Client: Which surface of phosphopantetheine adenylyltransferase, from a Spirochaetota bacterium, does this 90-residue minibinder cover? These are the two chains.

Target: MPKVIYPGSFDPPTYGHLNIIERAARIFESVEVVISVNPRKKSTFSPDERKALLDDLVRGMANVSIVVWDGLVVDYAKATGAQVIIRGVRALGDFAHEFELAMLNKGLDPEVETIFIPTDPQYFVLRSSAIKEIVSFGGDVSSLVPSSVERALRERLGEEGRR

Starting binder: GKRISAVELAKRQRRAFFKAYDFVKENRHKMSDEELKEEVYKMFKEFKDEMSKYSNADSLLASLDDEELRIFADFFVEFAKERAEKEDNQ

Modelled complex:
Amino acid sequence: MPKVIYPGSFDPPTYGHLNIIERAARIFESVEVVISVNPRKKSTFSPDERKALLDDLVRGMANVSIVVWDGLVVDYAKATGAQVIIRGVRALGDFAHEFELAMLNKGLDPEVETIFIPTDPQYFVLRSSAIKEIVSFGGDVSSLVPSSVERALRERLGEEGRR
Amino acid sequence: GKRISAVELAKRQRRAFFKAYDFVKENRHKMSDEELKEEVYKMFKEFKDEMSKYSNADSLLASLDDEELRIFADFFVEFAKERAEKEDNQ
Repeated sequence: MPKVIYPGSFDPPTYGHLNIIERAARIFESVEVVISVNPRKKSTFSPDERKALLDDLVRGMANVSIVVWDGLVVDYAKATGAQVIIRGVRALGDFAHEFELAMLNKGLDPEVETIFIPTDPQYFVLRSSAIKEIVSFGGDVSSLVPSSVERALRERLGEEGRR
Repeated sequence: GKRISAVELAKRQRRAFFKAYDFVKENRHKMSDEELKEEVYKMFKEFKDEMSKYSNADSLLASLDDEELRIFADFFVEFAKERAEKEDNQ
């Protein structure tokens, strides 16, 4: 059975991420969401916090699981036998970068494939950094992230970050 | 409707991209930009039309409408030309 993975930082998870997870869950027999750890990037939430948020959000999706991986996604794919990597594409500029990464991954593991899924336009635009900035100024992000994620952002950025 | 596996969908989309890339690389000095763009659009349109047979073919090329697909093909030709020139210079 082909293993399909959807890697990302998910810091925080957004409706854009959920849109792709839900579509993948309808397309494929099973989907594994892989939380990537990037030590060069300051994270708002720890990997365990991000996993807890995502676990709650996908509870109703029987064929979706969440894991944390500290390393290259292609190494995870090789180690676990994953055959397909899902990438969300928000805009044409995203494609050039994602295509280059897909070609690199294919060179490192010829058994892996990449499938690009365009984000629905209503979720287009918002990188996690923009959502964090909006919350830090007291803005409303309820249309961009689920309520549990919005609450976590306010607790992390609204009170502690402002003090 | 009939269904396509994740691996097969990914492979077919990759082949469509590589076919278009190789075409641009081989022909960028022999054809005008307008000719390249039209041929790449036709290749992507053929892929999209074939994927429409599957109820679950949700991917970049398969999900764009015709106007969006033409815009993407134009972008892809420029991307492919730039990449091919870098390969020649290295």

Consultant: A largely greasy surface with charges around it. The target's strand residues V84 and E113 to P118 lie beside a helix carrying L92, F95, A96, F99, E100, M103 and K106, and a further patch holds R23, I27 and F28. The binder's helix 1 runs over the strands and that helix: V7 meets P2, Q83 and V84, L9 meets I115, K11 and R14 lie near E113, and F17 and F18 reach the phenylalanines. Its loop places D58 against R23 and L60 against F95, F116 and P118, while N56 and R3 hydrogen-bond to the backbone of I27. Helix 3 adds F72, F75, F76, F79 and R83. Everything here, structures and outcomes alike, is computed; none of it has been measured.

Client: Take R14E/R83F first, one edit in helix 1 and one in helix 3.

Consultant: That design is a poorer predicted binder, so the start remains the parent. In the parent, R14 pairs with target E113, despite sitting near the like-charged K106, and R83 pairs with E100 and touches M103. The model of the new interface is too uncertain to read contacts from. A plausible reason is charge: E14 would bring a negative side chain towards E113. The two edits can't be separated.

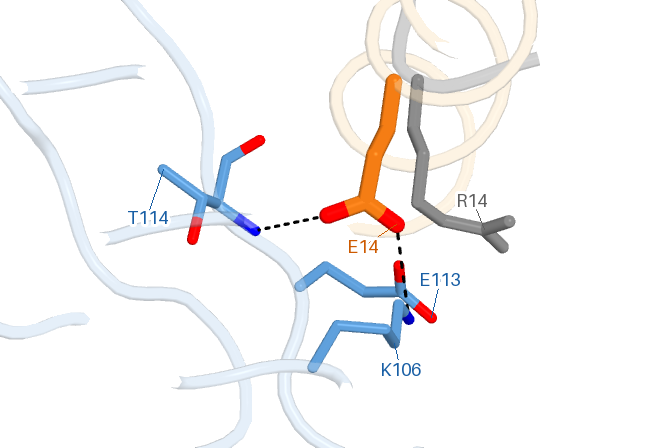
R14E near target residues K106, E113 and T114, with the old side chain gray, the new one orange and the target's residues blue. In every panel, a dashed line is a polar contact in that particular model; a bond that most other predictions lack is treated as absent in the text.

Client: And V7A/R14H, both in helix 1?

Consultant: Predicted binding is greatly reduced, and the parent stays. V7 rests on P2, Q83 and V84 of the target; alanine offers less greasy surface there, which may contribute. H14 replaces the arginine that pairs with E113. No reliable pose comes with this design, so the share of each edit is unknown.

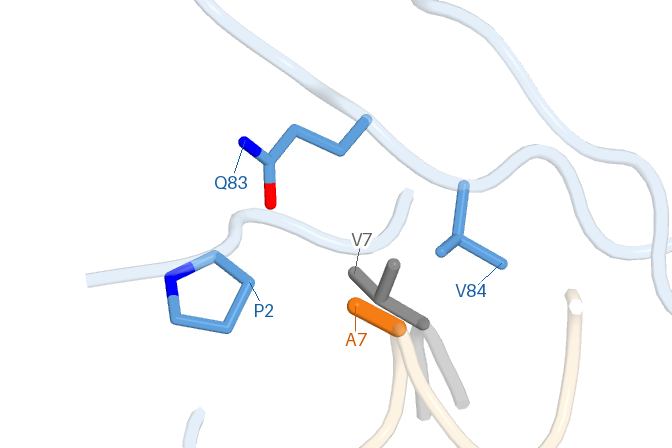
V7A near target residues P2, Q83 and V84.

Client: Next, R14H again, now with D58W in the loop.

Consultant: It is expected to be a weaker binder, and the parent is kept. Here the contacts can be read. D58 has a salt bridge with target R23 and touches I27; W58 lies against R23, A24, I27 and I117 instead. H14 finds no lasting partner. S63 gains P118, but V7 loses P2 and N56 loses its hydrogen bond to the backbone of I27. The tryptophan's extra contacts perhaps don't repay what is lost around it.

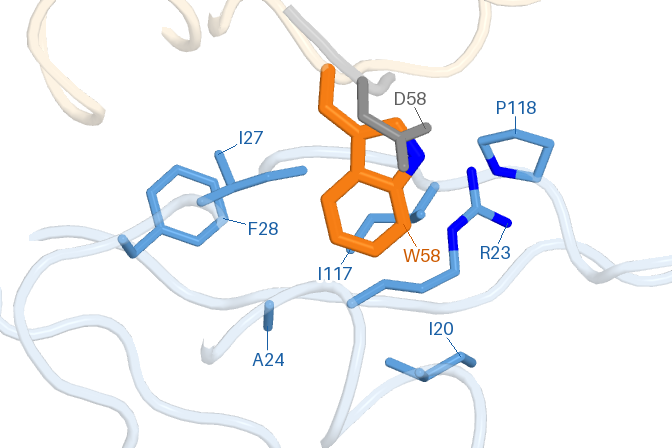
D58W near target residues I20, R23, A24, I27, F28, I117 and P118.

Client: What about A6M/R83M?

Consultant: This design is predicted to bind more weakly, so nothing carries forward. A6 is a small residue against target F28, and R83 is the partner of E100. Methionine is bulkier at the first site and uncharged at the second, so the loss of charge may matter. The new pose is too doubtful to show which edit does the harm.

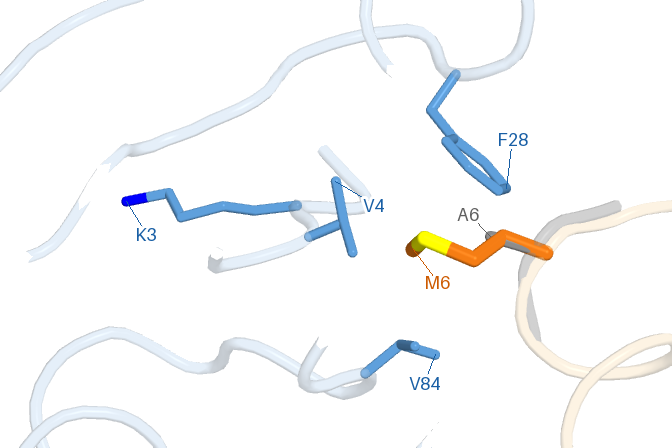
A6M near target residues K3, V4, F28 and V84.

Client: R14T/S63I: a smaller polar residue in helix 1, a greasier one in the loop?

Consultant: Predicted binding is essentially unchanged, and the parent is retained. T14 makes only glancing contact with E113 and T114, without the salt bridge. I63 settles against R23 and P118, where S63 had little hold. Meanwhile V7 loses V84 and D58 loses its salt bridge with R23. Gains and losses may simply offset each other.

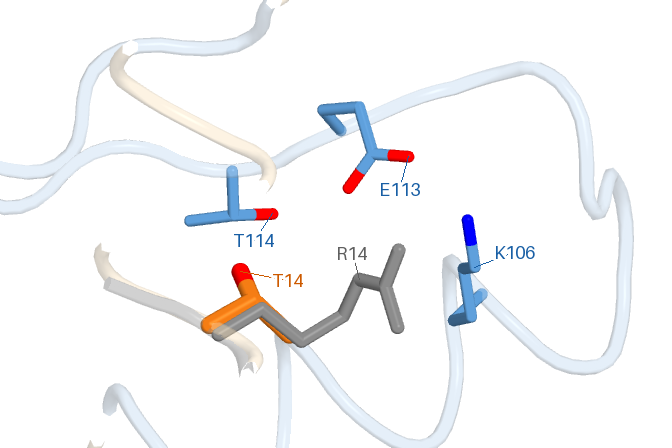
R14T near target residues K106, E113 and T114.

Client: Now K11E in helix 1 with L60A in the loop.

Consultant: A far poorer predicted binder; the parent stands. K11 lies against target E113, and L60 covers F95, F116 and P118 while its backbone hydrogen-bonds with that of F116. The variant's interface can't be trusted in detail. One likely problem is E11, a negative charge facing the negative E113, but L60A also removes greasy surface, and the pair isn't resolved.

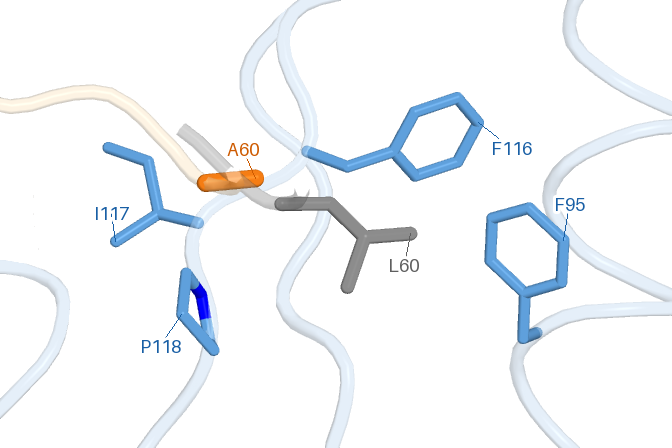
L60A near target residues F95, F116, I117 and P118.

Client: Suppose L60 becomes larger instead: R14Q/L60F?

Consultant: Predicted binding is reduced again, and the parent doesn't change. Phenylalanine keeps the greasy character that suits F95, F116 and P118, but it is bulkier than leucine and may not fit as well. Q14 also lacks the charge that pairs with E113. With no dependable pose, that remains a guess.

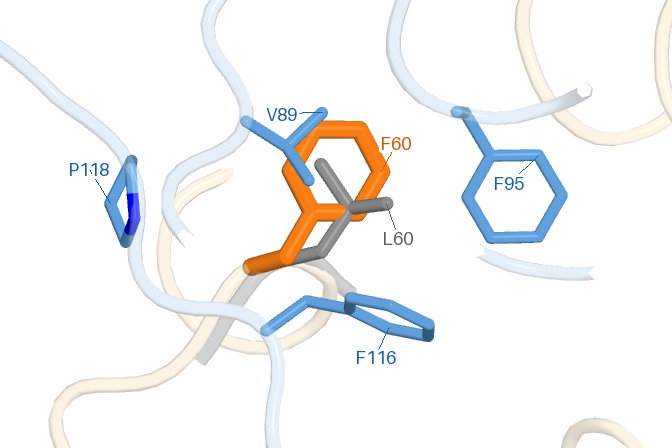
L60F near target residues V89, F95, F116 and P118.

Client: L9V/D58N looks gentle, with both residues close in size to the originals.

Consultant: Even so, it is predicted to bind much more weakly, and the parent holds. L9 sits on target I115, and valine is a shorter greasy residue. N58 is neutral, so it can't form the salt bridge D58 has with R23, which may be part of the cost. The predicted pose is too unsure to weigh one edit against the other.

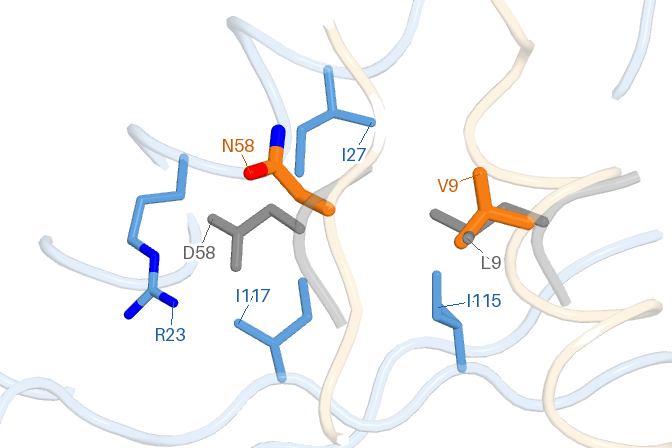
D58N and L9V near target residues R23, I27, I115 and I117, with the variant laid onto the earlier design's pose.

Client: R14L/F72Y, then: one edit in helix 1, one in helix 3.

Consultant: Predicted binding stays about level, so the parent is kept. Y72 holds the same target residues as F72, L92 and F95, as might be expected of a similar aromatic ring. L14 only grazes A102, E113, T114 and F116, and the salt bridge with E113 is gone. Nearby, F76 gains F99.

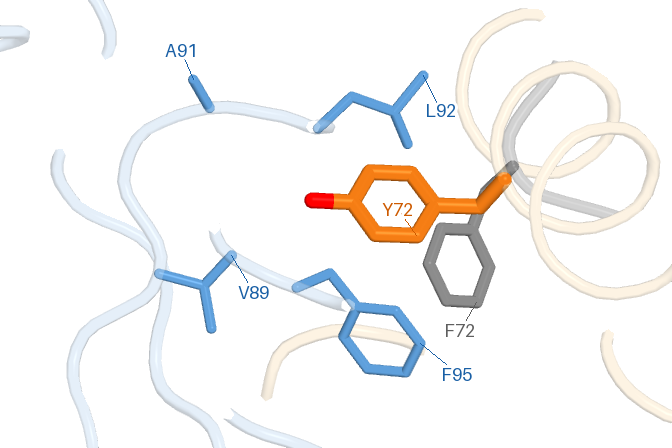
F72Y near target residues V89, A91, L92 and F95.

Client: And K2E/F18Y, near the start of the chain and in helix 1?

Consultant: This is a much better predicted binder, and it becomes the new parent. The contacts don't explain why. Position 2 has no steady target contact before or after, and Y18 touches F99 and M103 just as F18 does. Tyrosine evidently keeps the aromatic packing, but the gain can't be assigned to either edit.

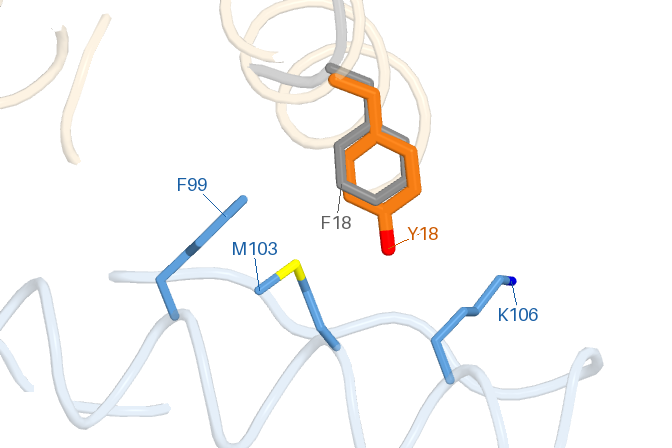
F18Y near target residues F99, M103 and K106.

Client: On that new parent, L9V returns with F79N in helix 3.

Consultant: It is expected to be a far weaker binder, so the parent with E2 and Y18 stays. F79 packs against target A96, F99 and E100, and L9 against I115. Asparagine is polar, a likely poor match for the greasy side of that helix. Without a credible pose, L9V can't be cleared of blame.

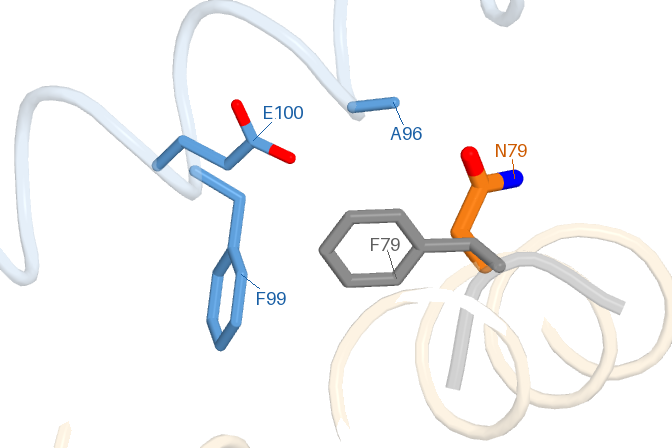
F79N near target residues A96, F99 and E100.

Client: A10N/F17M, both in helix 1?

Consultant: A far poorer predicted binder, and the parent is unchanged. The binder is modelled in a different place: F17 leaves F95, F99 and F116, and M17 lies on F137 instead. A10 touches V84 and E113, whereas N10 has no steady contact. Losing the aromatic ring at 17 may weaken the original docking, though polar N10 could do so too.

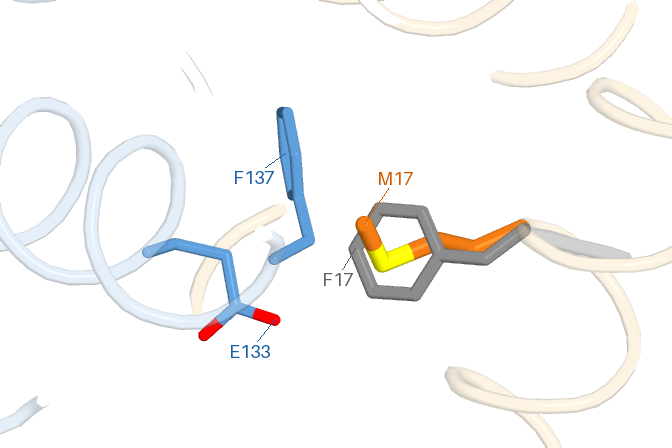
F17M near target residues E133 and F137, with the old binder laid onto the new pose.

Client: F17V, paired with N56L in the loop?

Consultant: Predicted binding falls sharply, and the parent remains. V17 keeps F99 but loses F95 and F116, as its smaller side chain might suggest. N56 both hydrogen-bonds to the backbone of I27 and rests on that residue; L56 only brushes it. R3 loses its own hydrogen bond to I27 and S59 loses I115, while A10 gains I115. Both edits remove contacts, so the blame is shared.

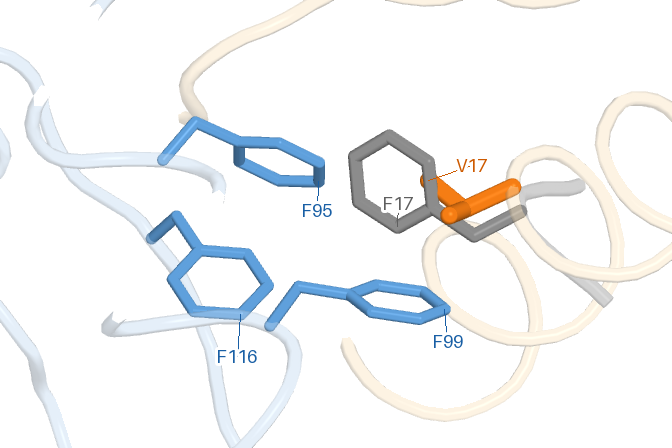
F17V near target residues F95, F99 and F116.

Client: K11R/S59V, in helix 1 and the loop?

Consultant: It is predicted to bind far more tightly, and both edits carry forward in a new parent. R11 stays on target E113 and now forms a salt bridge with it, which may help, since the charges are opposite. V59 covers I115 as S59 does, with a greasier side chain. Elsewhere, A10 gains I115, and Q13 gains F116, including a hydrogen bond to its backbone. How much each edit contributes is unknown.

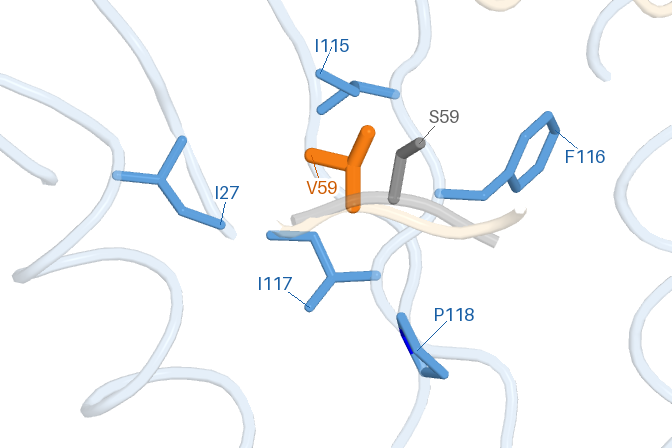
S59V near target residues I27, I115, F116, I117 and P118.

Client: From there, V7F/D58I.

Consultant: A much poorer predicted binder; the parent with R11 and V59 is kept. F7 gives up P2, holds Q83 and adds V84 and E113. I58 stays on I27 and gains I117 but can't pair with R23. A6 and S63 also pick up V84 and P118. Against that, A10 loses V84, R11 its salt bridge with E113, and Q13 its hydrogen bond to F116. The bulk of F7 may disturb these neighbours.

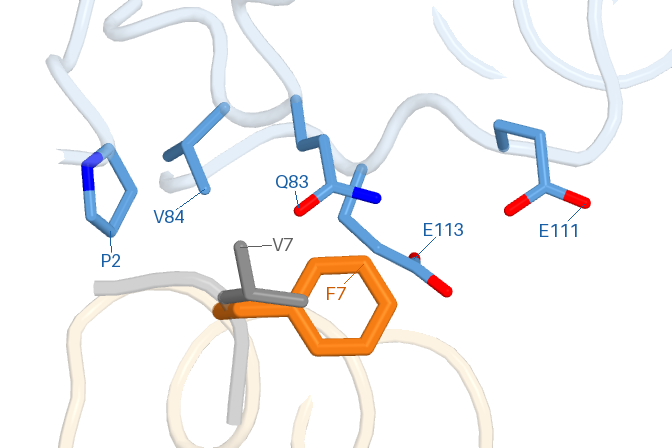
V7F near target residues P2, Q83, V84, E111 and E113.

Client: A10W/F17Y, a much larger residue beside a conservative change?

Consultant: It is predicted to bind far more weakly, and the parent stands. A10 is a small residue touching V84, E113 and I115, and tryptophan's size is the likelier difficulty. Y17 adds a polar group where F17 meets F95, F99 and F116, so it isn't excluded. The pose is too uncertain to decide.

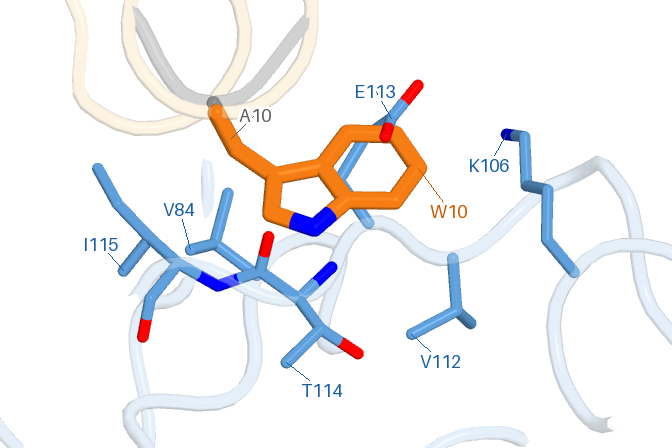
A10W near target residues V84, K106, V112, E113, T114 and I115, with the variant laid onto the earlier design's pose.

Client: And R11N/Q13W?

Consultant: Predicted binding is greatly reduced, so the parent is retained. N11 barely meets E113 and, being uncharged, has no salt bridge. W13 lies on I115 and F116 but lacks Q13's hydrogen bond to the backbone of F116. R14 loses K106, F17 loses F116, and Y18 loses M103. The lost charge at 11 may matter, though W13 could be what unsettles the neighbours.

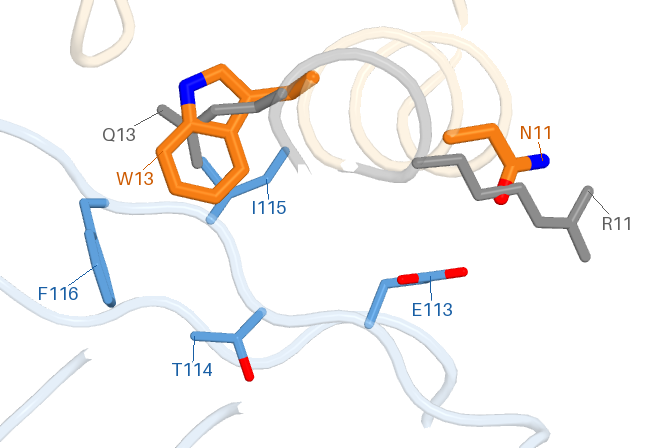
Q13W and R11N near target residues E113, T114, I115 and F116.

Client: Which design is the overall best?

Consultant: The parent carrying K2E/F18Y and K11R/S59V, which is predicted to bind far more tightly than the start.

Best design: GERISAVELARRQRRAFYKAYDFVKENRHKMSDEELKEEVYKMFKEFKDEMSKYSNADVLLASLDDEELRIFADFFVEFAKERAEKEDNQ

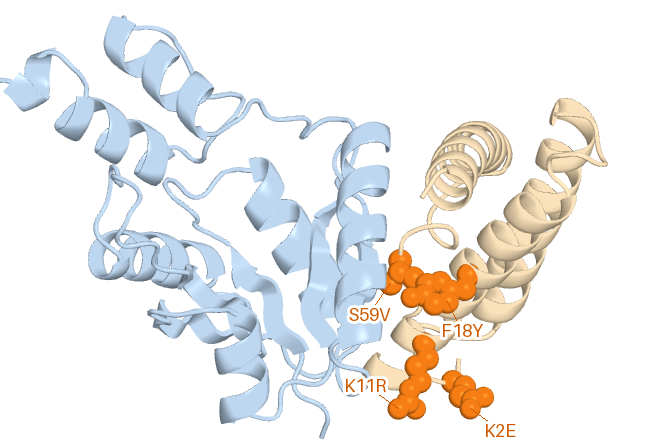
The whole final complex, with the target pale blue, the binder pale orange and the side chains that differ from the start shown as orange spheres.

Client: So what does this target want from a binder?

Consultant: The predictions favor a greasy core with well-placed charge and polarity around it. Aromatic residues suit the target's F95, F99 and M103: phenylalanine at 17, where methionine, valine and tyrosine all come with large losses, and tyrosine at 18. At 72, tyrosine appears as acceptable as phenylalanine. F79 is best left greasy, and leucine is the safer choice at 9 and 60.

Near E113, a positive residue at 11 is favored, arginine above all; glutamate and asparagine both accompany large drops. Position 14 is more forgiving, since threonine and leucine appear in designs that hold level, but glutamate is a risk. Q13 and N56 are worth keeping for their hydrogen bonds to the target's backbone, as is D58 opposite R23, although one design loses that salt bridge without a predicted penalty. R83 also looks safer than phenylalanine or methionine.

Avoid bulk at 6 and 10, and any change of size at 7, where both alanine and phenylalanine do badly. Hold all this with some doubt: every edit is tried alongside another, so no position is tested alone.